The binder covers a largely hydrophobic surface of the target, a BMC circularly permuted domain-containing protein. Beta strands form the floor of this surface, a helix runs along one side, and loops offer hydrogen-bonding groups at the rim.

Target sequence: MVELDEKTRIIQEFVPGKQVTLAHVIASPVTQLYEKLGLIDGEGAIGIFTITPSEAAMIAADVASKAADVSIGFVDRFNGSLVITGDVAAVEASLHDVMSVLCDKMGFASAPITKT

Starting design, a helical minibinder of 83 residues: SFNIHEALRKLAEAHERGASIDEMIRIVQEAKGEEDEDVQGLVIFIREEPELSNDQVLTILLLAVMMMAGGMPPFRKIYEENQ

Co-folded model of the target and the binder:
């Protein structure tokens, strides 16, 4: 009777927060921002990606760097964040491929890719 | 403690509904602490930049949240220079 329902609830509790929490493209960042973030060699767009559980950021970084001609700005495996830089098209392609691998293949809940 | 995912989600949602620059700054102040020296430097940076758009402020705040959570206080020097 309740055995299946309890196992279902247990399964839900053991897969908490497997999700992309932010995917965002900054098309024209303020120049001073590159200097503050230590992205001195970076020009063009910035891609931002956050995910839980946080260690998946390392997979995201690997996928992103292989998907398009982007540079890794930084990766924070403890908080689950990734920053990439490159041409707008490359950043967008990289984030789309990251979403495909993590969400379509690995089952993370997706988020829309937003732009400013 | 500082939850980047909640802070980033609040910022994105506020921006989408047309929140003011002051409201978006307040989200970061509430998440990290208004008295935090890096947060104070962030506010100074935004206030002293010539006519930033809402989109540009969102960008600054998103990256600032990620950097501060990672232990990289990107605006601390600006705070110190304004003492």
């Amino acid at each position: 009777m309740v055995e299946l329902d309890e196992k279902t609830r247990i399964i839900q509790e053991f897969v908490p927060g497997k999700q992309v929490t932010l995917a965002h493209v900054i098309a024209s960042p303020v120049t001073q921002l590159y200097e503050k973030l230590g992205l001195i060699d970076g020009e063009g767009a910035i891609g931002i990606f956050t995910i839980t559980p946080s260690e998946a950021a390392m997979i995201a970084a690997d996928v992103a760097s292989k998907a398009a001609d982007v540079s890794i700005g930084f990766v924070d495996r403890f908080n689950g964040s990734l920053v990439i830089t490159g041409d707008v098209a490359a950043v967008e392609a990289s984030l789309h491929d990251v979403m495909s691998v993590l969400c379509d293949k690995m089952g993370f809940a997706s988020a829309p890719i937003t732009k400013t | 403690s500082f939850n980047i995912h909640e802070a980033l989600r609040k910022l994105a949602e506020a921006h989408e509904r047309g929140a003011s620059i002051d409201e978006m700054i307040r989200i970061v102040q509430e998440a990290k602490g208004e008295e935090d020296e890096d947060v104070q430097g962030l506010v100074i940076f935004i206030r002293e930049e010539p006519e930033l758009s809402n989109d540009q402020v969102l960008t600054i705040l998103l990256l600032a949240v990620m950097m501060m959570a990672g232990g990289m206080p990107p605006f601390r020097k600006i705070y110190e220079e304004n003492q």

All structures and changes in binding described here come from computation, not measurement. Each mutant carries one or more swaps and is compared with the template, the best design up to that point. Swaps always refer to the binder, and they carry forward only when a mutant improves on the template.

## D55H

D55, on binder helix 4, rests against target T116. Our model estimates that D55H leaves binding about the same. The histidine touches target L4 instead, so one peripheral contact may simply replace another. The starting design remains the template.

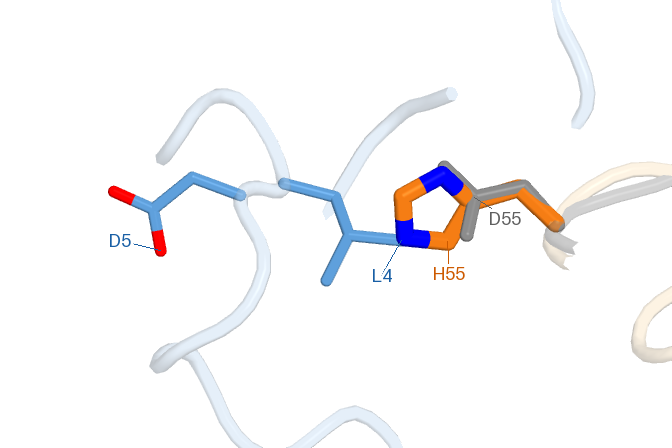
D55H near target L4 and D5, with the old binder overlaid on the new pose, the old side chain in gray, the new one in orange and target residues in blue. The close-ups each come from a single predicted structure, whose polar contacts are dashed; some don't hold up in repeat predictions, and the text doesn't count them.

## M66T/G70A

On binder helix 4, M66 reaches target I48, T50, F74 and S81, while G70 only grazes target D76 and N79. With M66T/G70A, the binder is predicted to hold the target more tightly. The threonine keeps only the F74 contact, and the alanine settles against F74 and D76. The added methyl at position 70 may fill a gap and steady the helix, but neither swap is tested alone. Both enter the template.

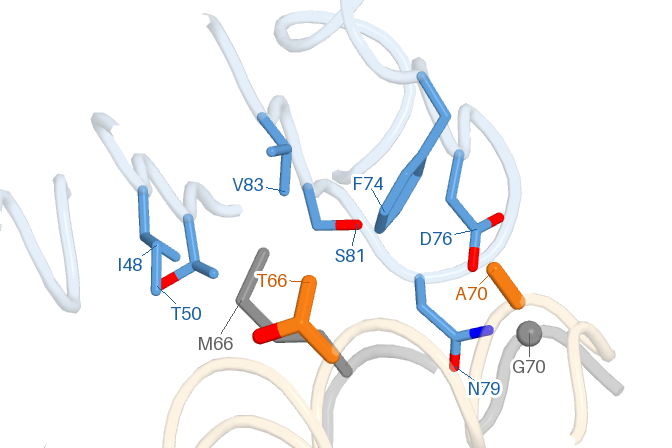
M66T/G70A with target I48, T50, F74, D76, N79 and S81.

## H5W

H5, on binder helix 1, lies against target T21, T50, I51 and T52, and hydrogen-bonds to T21 and the backbone of target N79. The H5W variant is expected to bind far worse. Tryptophan touches only T21 and makes neither bond. Elsewhere, binder F45 gains target L33 and binder Q56 loses target V30. The indole probably cannot reproduce the imidazole's fit and polar geometry.

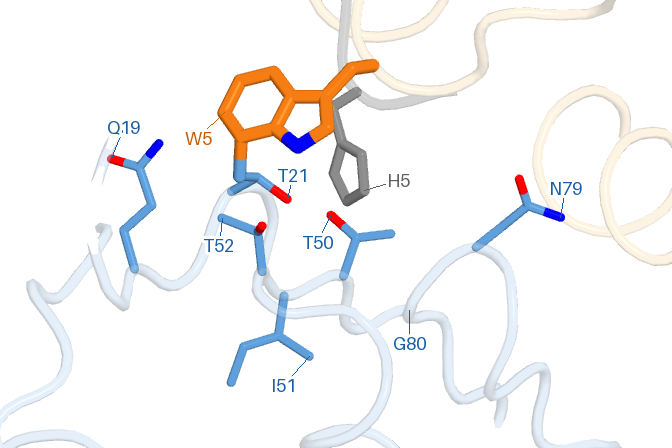
H5W beside target T21, T50, I51, T52 and N79.

## M67E/A69Y

On binder helix 4, M67 contacts target L37 and F74, and the backbone of A69 hydrogen-bonds to target N79. M67E/A69Y sends computed binding sharply down from the template. The same contacts persist, so they do not explain the loss. Placing a carboxylate against nonpolar side chains is probably costly, and tyrosine may crowd the N79 loop, but the two effects cannot be separated.

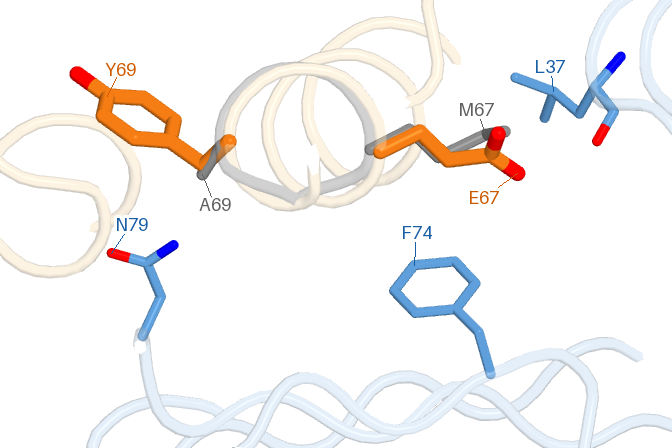
M67E/A69Y with target L37, F74 and N79.

## H5T

This swap puts a small polar residue in place of binder H5, which bridges target T21 and the N79 backbone. The modelled complex with H5T is much less tight than that of the template. Threonine touches T21 alone, without either hydrogen bond, and binder D55 parts from target T116. The side chain appears too short to span the site.

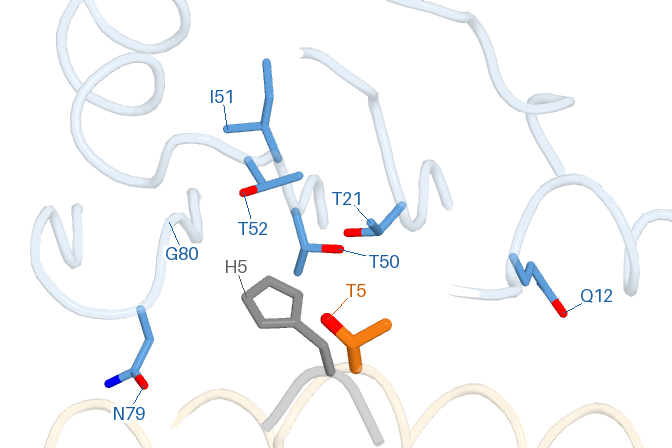
H5T near target T21, T50, T52 and N79.

## H5L

Leucine roughly matches the size of binder H5 but lacks the ring nitrogens that engage target T21 and N79. The binder with H5L is expected to bind far less avidly than the template. Leucine retains only a packing contact with T21, and binder L63 and M67 both lose target L37. Similar bulk seems insufficient without the histidine's flat shape and polar atoms.

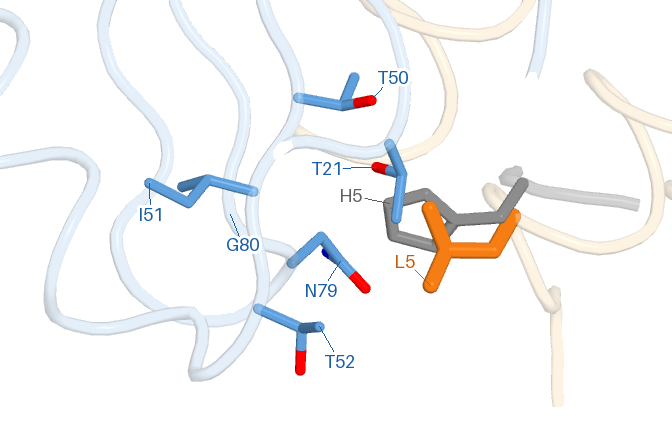
H5L with target T21, T50, I51, T52 and N79.

## E49N/D55S

E49, in a binder loop, hydrogen-bonds to target Q32, and binder D55 touches target T116. Our model estimates that E49N/D55S diminishes binding. Neither new residue keeps a stable contact with the target, and binder P74 loses target L37. Because position 55 tolerates histidine, the missing Q32 bond is a plausible cause, although the serine may also contribute.

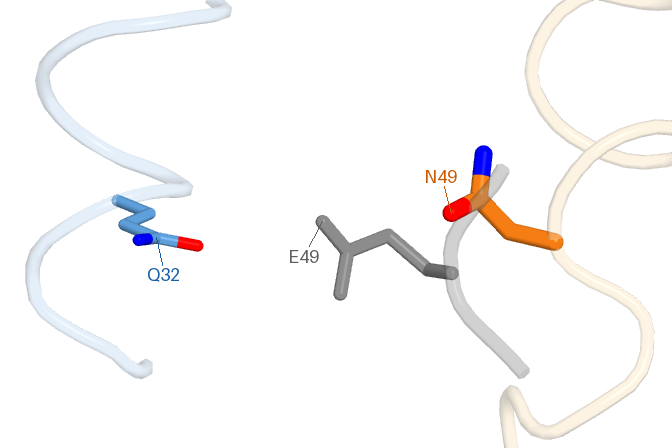
The E49N swap beside target Q32.

## I4Y

I4, on binder helix 1, leans on target N79. With I4Y, the binder is predicted to hold the target more loosely. Yet tyrosine keeps N79, adds target T50 and hydrogen-bonds to the backbone of target N79 and G80. These contacts do not account for the decline; the cost of accommodating a rigid ring and stripping water from its hydroxyl may outweigh them.

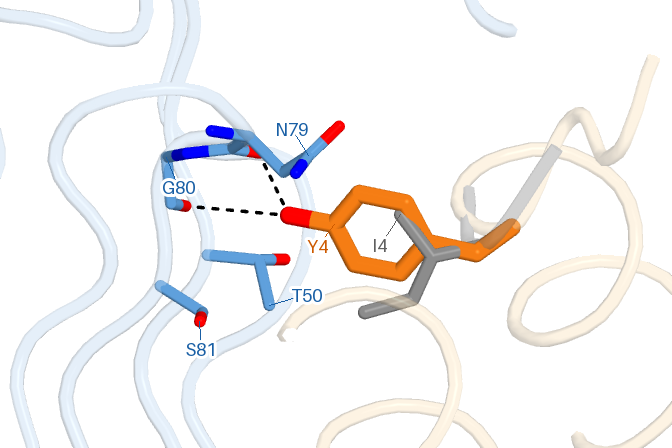
I4Y with target T50, N79, G80 and S81.

## H5Y

Tyrosine offers a longer polar ring in place of binder H5, which sits among target T21, T50, I51, T52 and N79. The H5Y variant is computed to bind much worse. It touches T21 and T52 and bonds to the backbone of I51 and N79, but gives up the T21 hydrogen bond and the packing against T50 and I51. Together with the tryptophan, threonine and leucine mutants, this suggests that the site needs histidine's particular geometry.

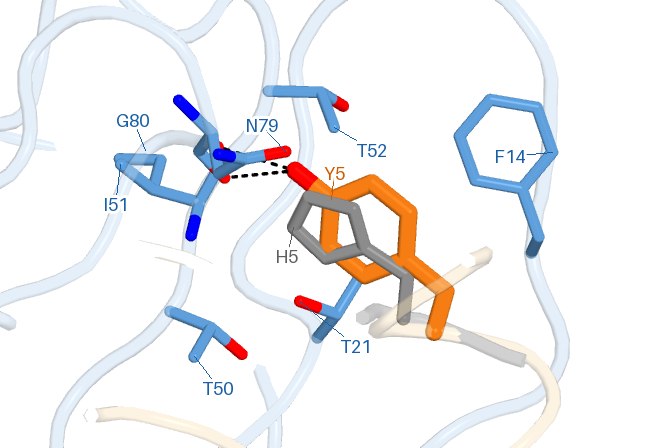
H5Y among target T21, T50, I51, T52 and N79.

## I4M/G41D

Binder I4 contacts target N79, whereas G41, on binder helix 3, has no lasting partner on the target. I4M/G41D leaves predicted binding flat against the template. Methionine adds target T50 and S81, the aspartate makes no stable contact, and binder P74 loses target L37. As with tyrosine, extra reach at position 4 brings no evident benefit, though the two swaps could offset each other. Neither is kept.

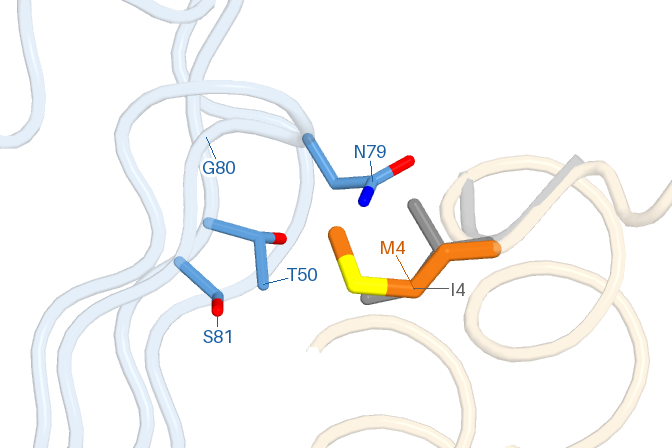
The I4M swap near target T50, N79 and S81.

## A69G

A69, near the end of binder helix 4, engages target N79 through a backbone hydrogen bond. The modelled complex with A69G is tighter than that of the template. Glycine preserves the bond, and binder T66 now reaches target I48. Removing the methyl may let the helix end settle more comfortably against the target's strands, which would also fit the poor result of the mutant containing A69Y. A69G joins the template.

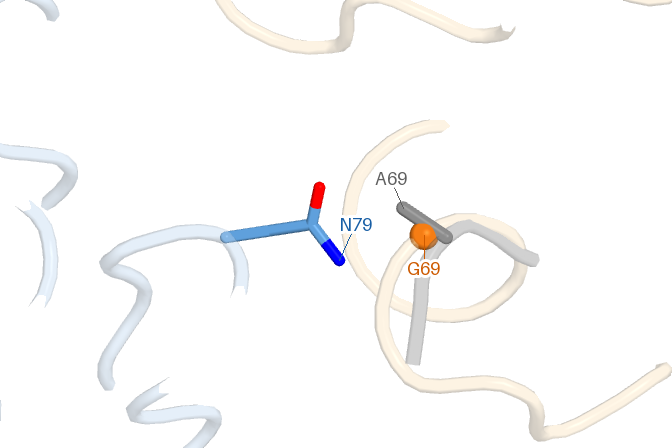
A69G next to target N79.

## L63F

L63, in the middle of binder helix 4, occupies a hydrophobic pocket lined by target L33, L37, I46, I48 and V83. The binder with L63F is expected to bind much less avidly than the template. Phenylalanine keeps these partners and adds target L39, but binder T66 loses I48. The ring probably overfills the pocket and disturbs the seating of the helix.

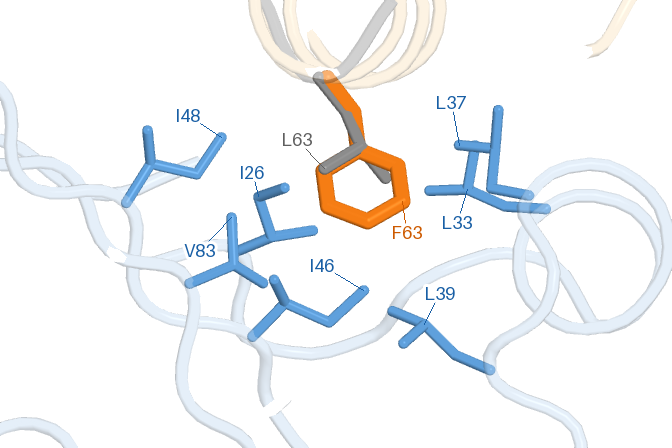
L63F among target L33, L37, L39, I46, I48 and V83.

## L63V

Valine shortens binder L63, which spans from the target's helix to its strands. Our model estimates that L63V makes little difference to binding. Valine holds target L33 and L37 but no longer reaches I46, I48 or V83. Binder T59 also loses its hydrogen bond to target T116, and binder T66 loses I48. Gains elsewhere may compensate: binder I60 meets target V30, and the backbone of binder A70 bonds to target D76. The template keeps leucine.

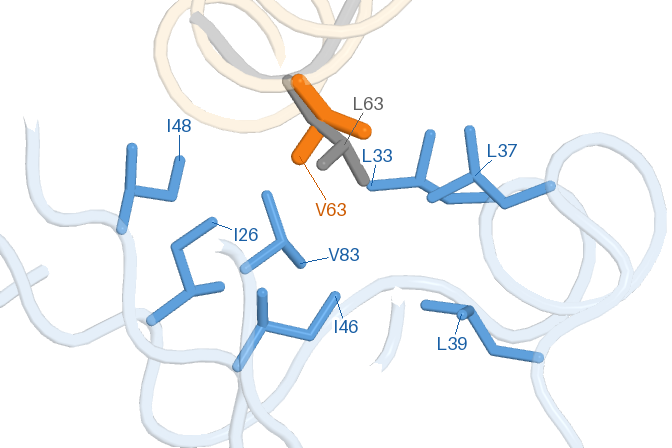
L63V with target L33, L37, I46, I48 and V83.

## L63H

This swap places a polar ring where binder L63 meets target L33, L37, I46, I48 and V83. With L63H, the binder is predicted to hold the target far more loosely. No reliable structure of the complex emerges, so new contacts cannot be assigned. The pocket's side chains offer no hydrogen-bond partners, and the results at this position suggest a preference for modest aliphatic residues over rings.

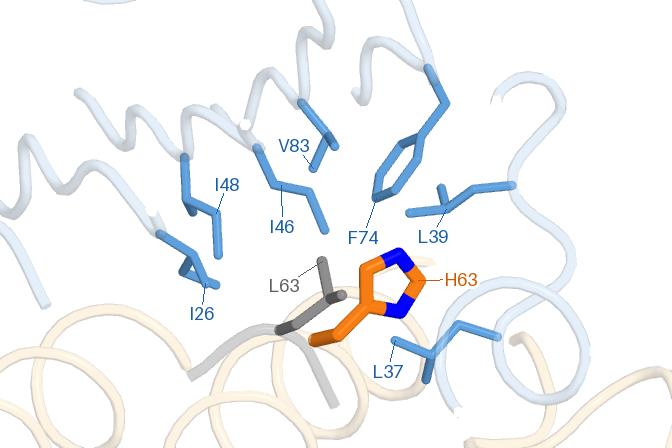
L63H with target I26, L37, I46, I48 and V83.

## M72K

M72, in the loop after binder helix 4, lies against target F74. The M72K variant is computed to bind about as well as the template. Lysine still touches F74, probably through its hydrocarbon stem while the charged tip stays in water. The template retains methionine.

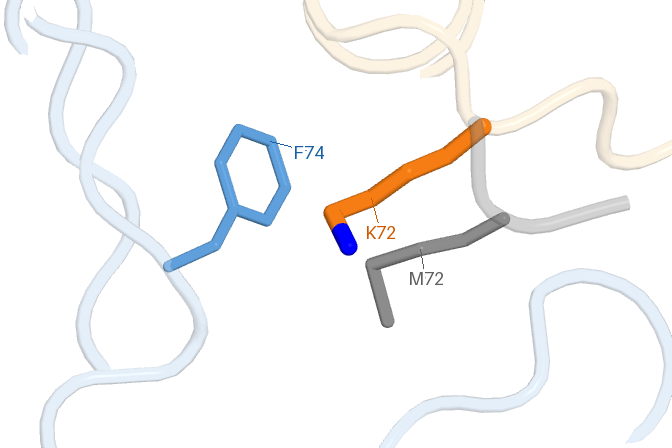
M72K beside target F74.

## T59Y

T59, on binder helix 4, contacts target I26 and hydrogen-bonds to target T116. T59Y sends predicted binding sharply up from the template. Tyrosine trades that bond for bonds to the backbone of target S28 and V30, and lies against target I26, P29, L33 and T116. Binder M67 and M72 also gain target L39. The ring likely fills a nonpolar recess that threonine leaves open, while its hydroxyl anchors to the adjoining loop. T59Y enters the template.

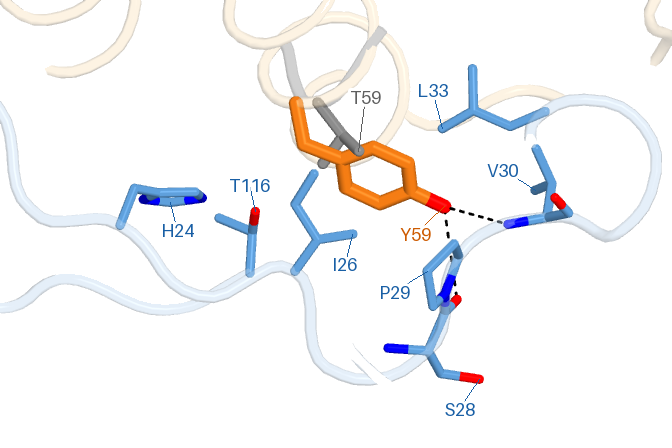
T59Y among target I26, S28, P29, V30, L33 and T116.

## L8S/Q56M

L8, on binder helix 1, covers target L22 and T50, and Q56, on binder helix 4, touches target V30. The modelled complex with L8S/Q56M is less tight than that of the template. Serine only brushes L22, while methionine keeps V30. Binder T66 shifts from target I48 to S81, and binder M67 loses target L39. Loss of the leucine's hydrophobic packing is the likelier cause, although neither swap is isolated.

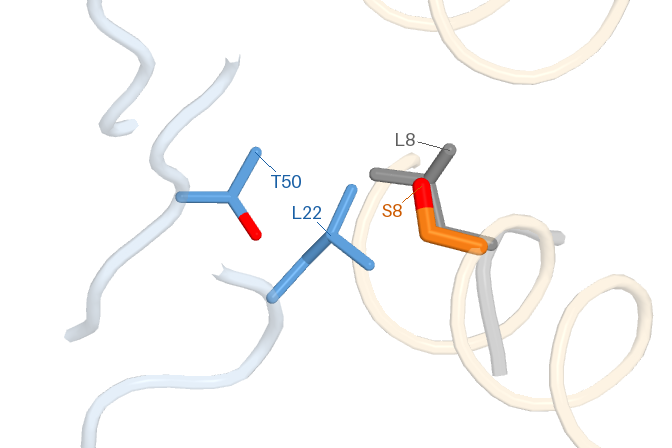
The L8S swap near target L22 and T50.

## Overall result and design guidance

The best design carries T59Y/M66T/A69G/G70A, all on binder helix 4. It is predicted to bind far better than the starting design, and its interface is modelled with confidence.

Final sequence: SFNIHEALRKLAEAHERGASIDEMIRIVQEAKGEEDEDVQGLVIFIREEPELSNDQVLYILLLAVTMMGAGMPPFRKIYEENQ

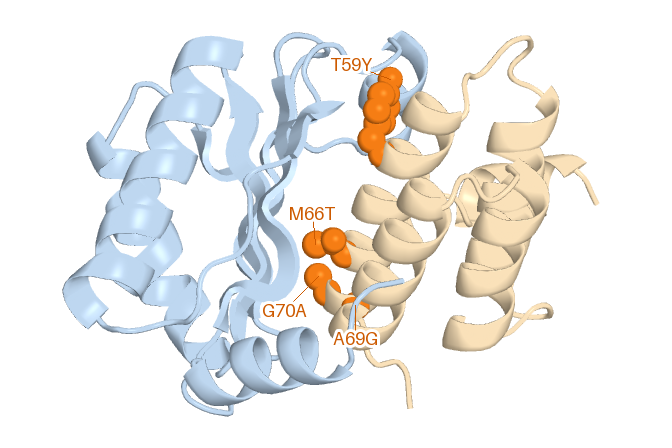
The final complex, with the target in pale blue, the binder in pale orange and the side chains that differ from the start as orange spheres.

The predictions favor a binder that lays a mostly nonpolar helix across the target's hydrophobic floor and secures it with well-placed hydrogen bonds at the rim. Three binder positions stand out. Position 5 calls for histidine, bridging target T21 and the N79 backbone. Position 59 does best with tyrosine, which combines ring packing with bonds to the backbone of target S28 and V30. Position 63 needs an aliphatic residue, leucine or valine, against target L33 and L37.

Near target F74, D76 and N79, the predictions favor small binder residues: glycine at 69, and threonine at 66 paired with alanine at 70. Paired swaps give weaker support for keeping binder L8 and M67 hydrophobic and for retaining E49 beside target Q32. Binder positions 55 and 72 appear more permissive.

The choices to avoid are replacing binder H5, putting a ring at 63 or tyrosine at 4, and combining a charge at 67 with bulk at 69. Added contacts alone do not ensure better predicted binding; a larger side chain seems to help only where the target has both room and matching chemistry.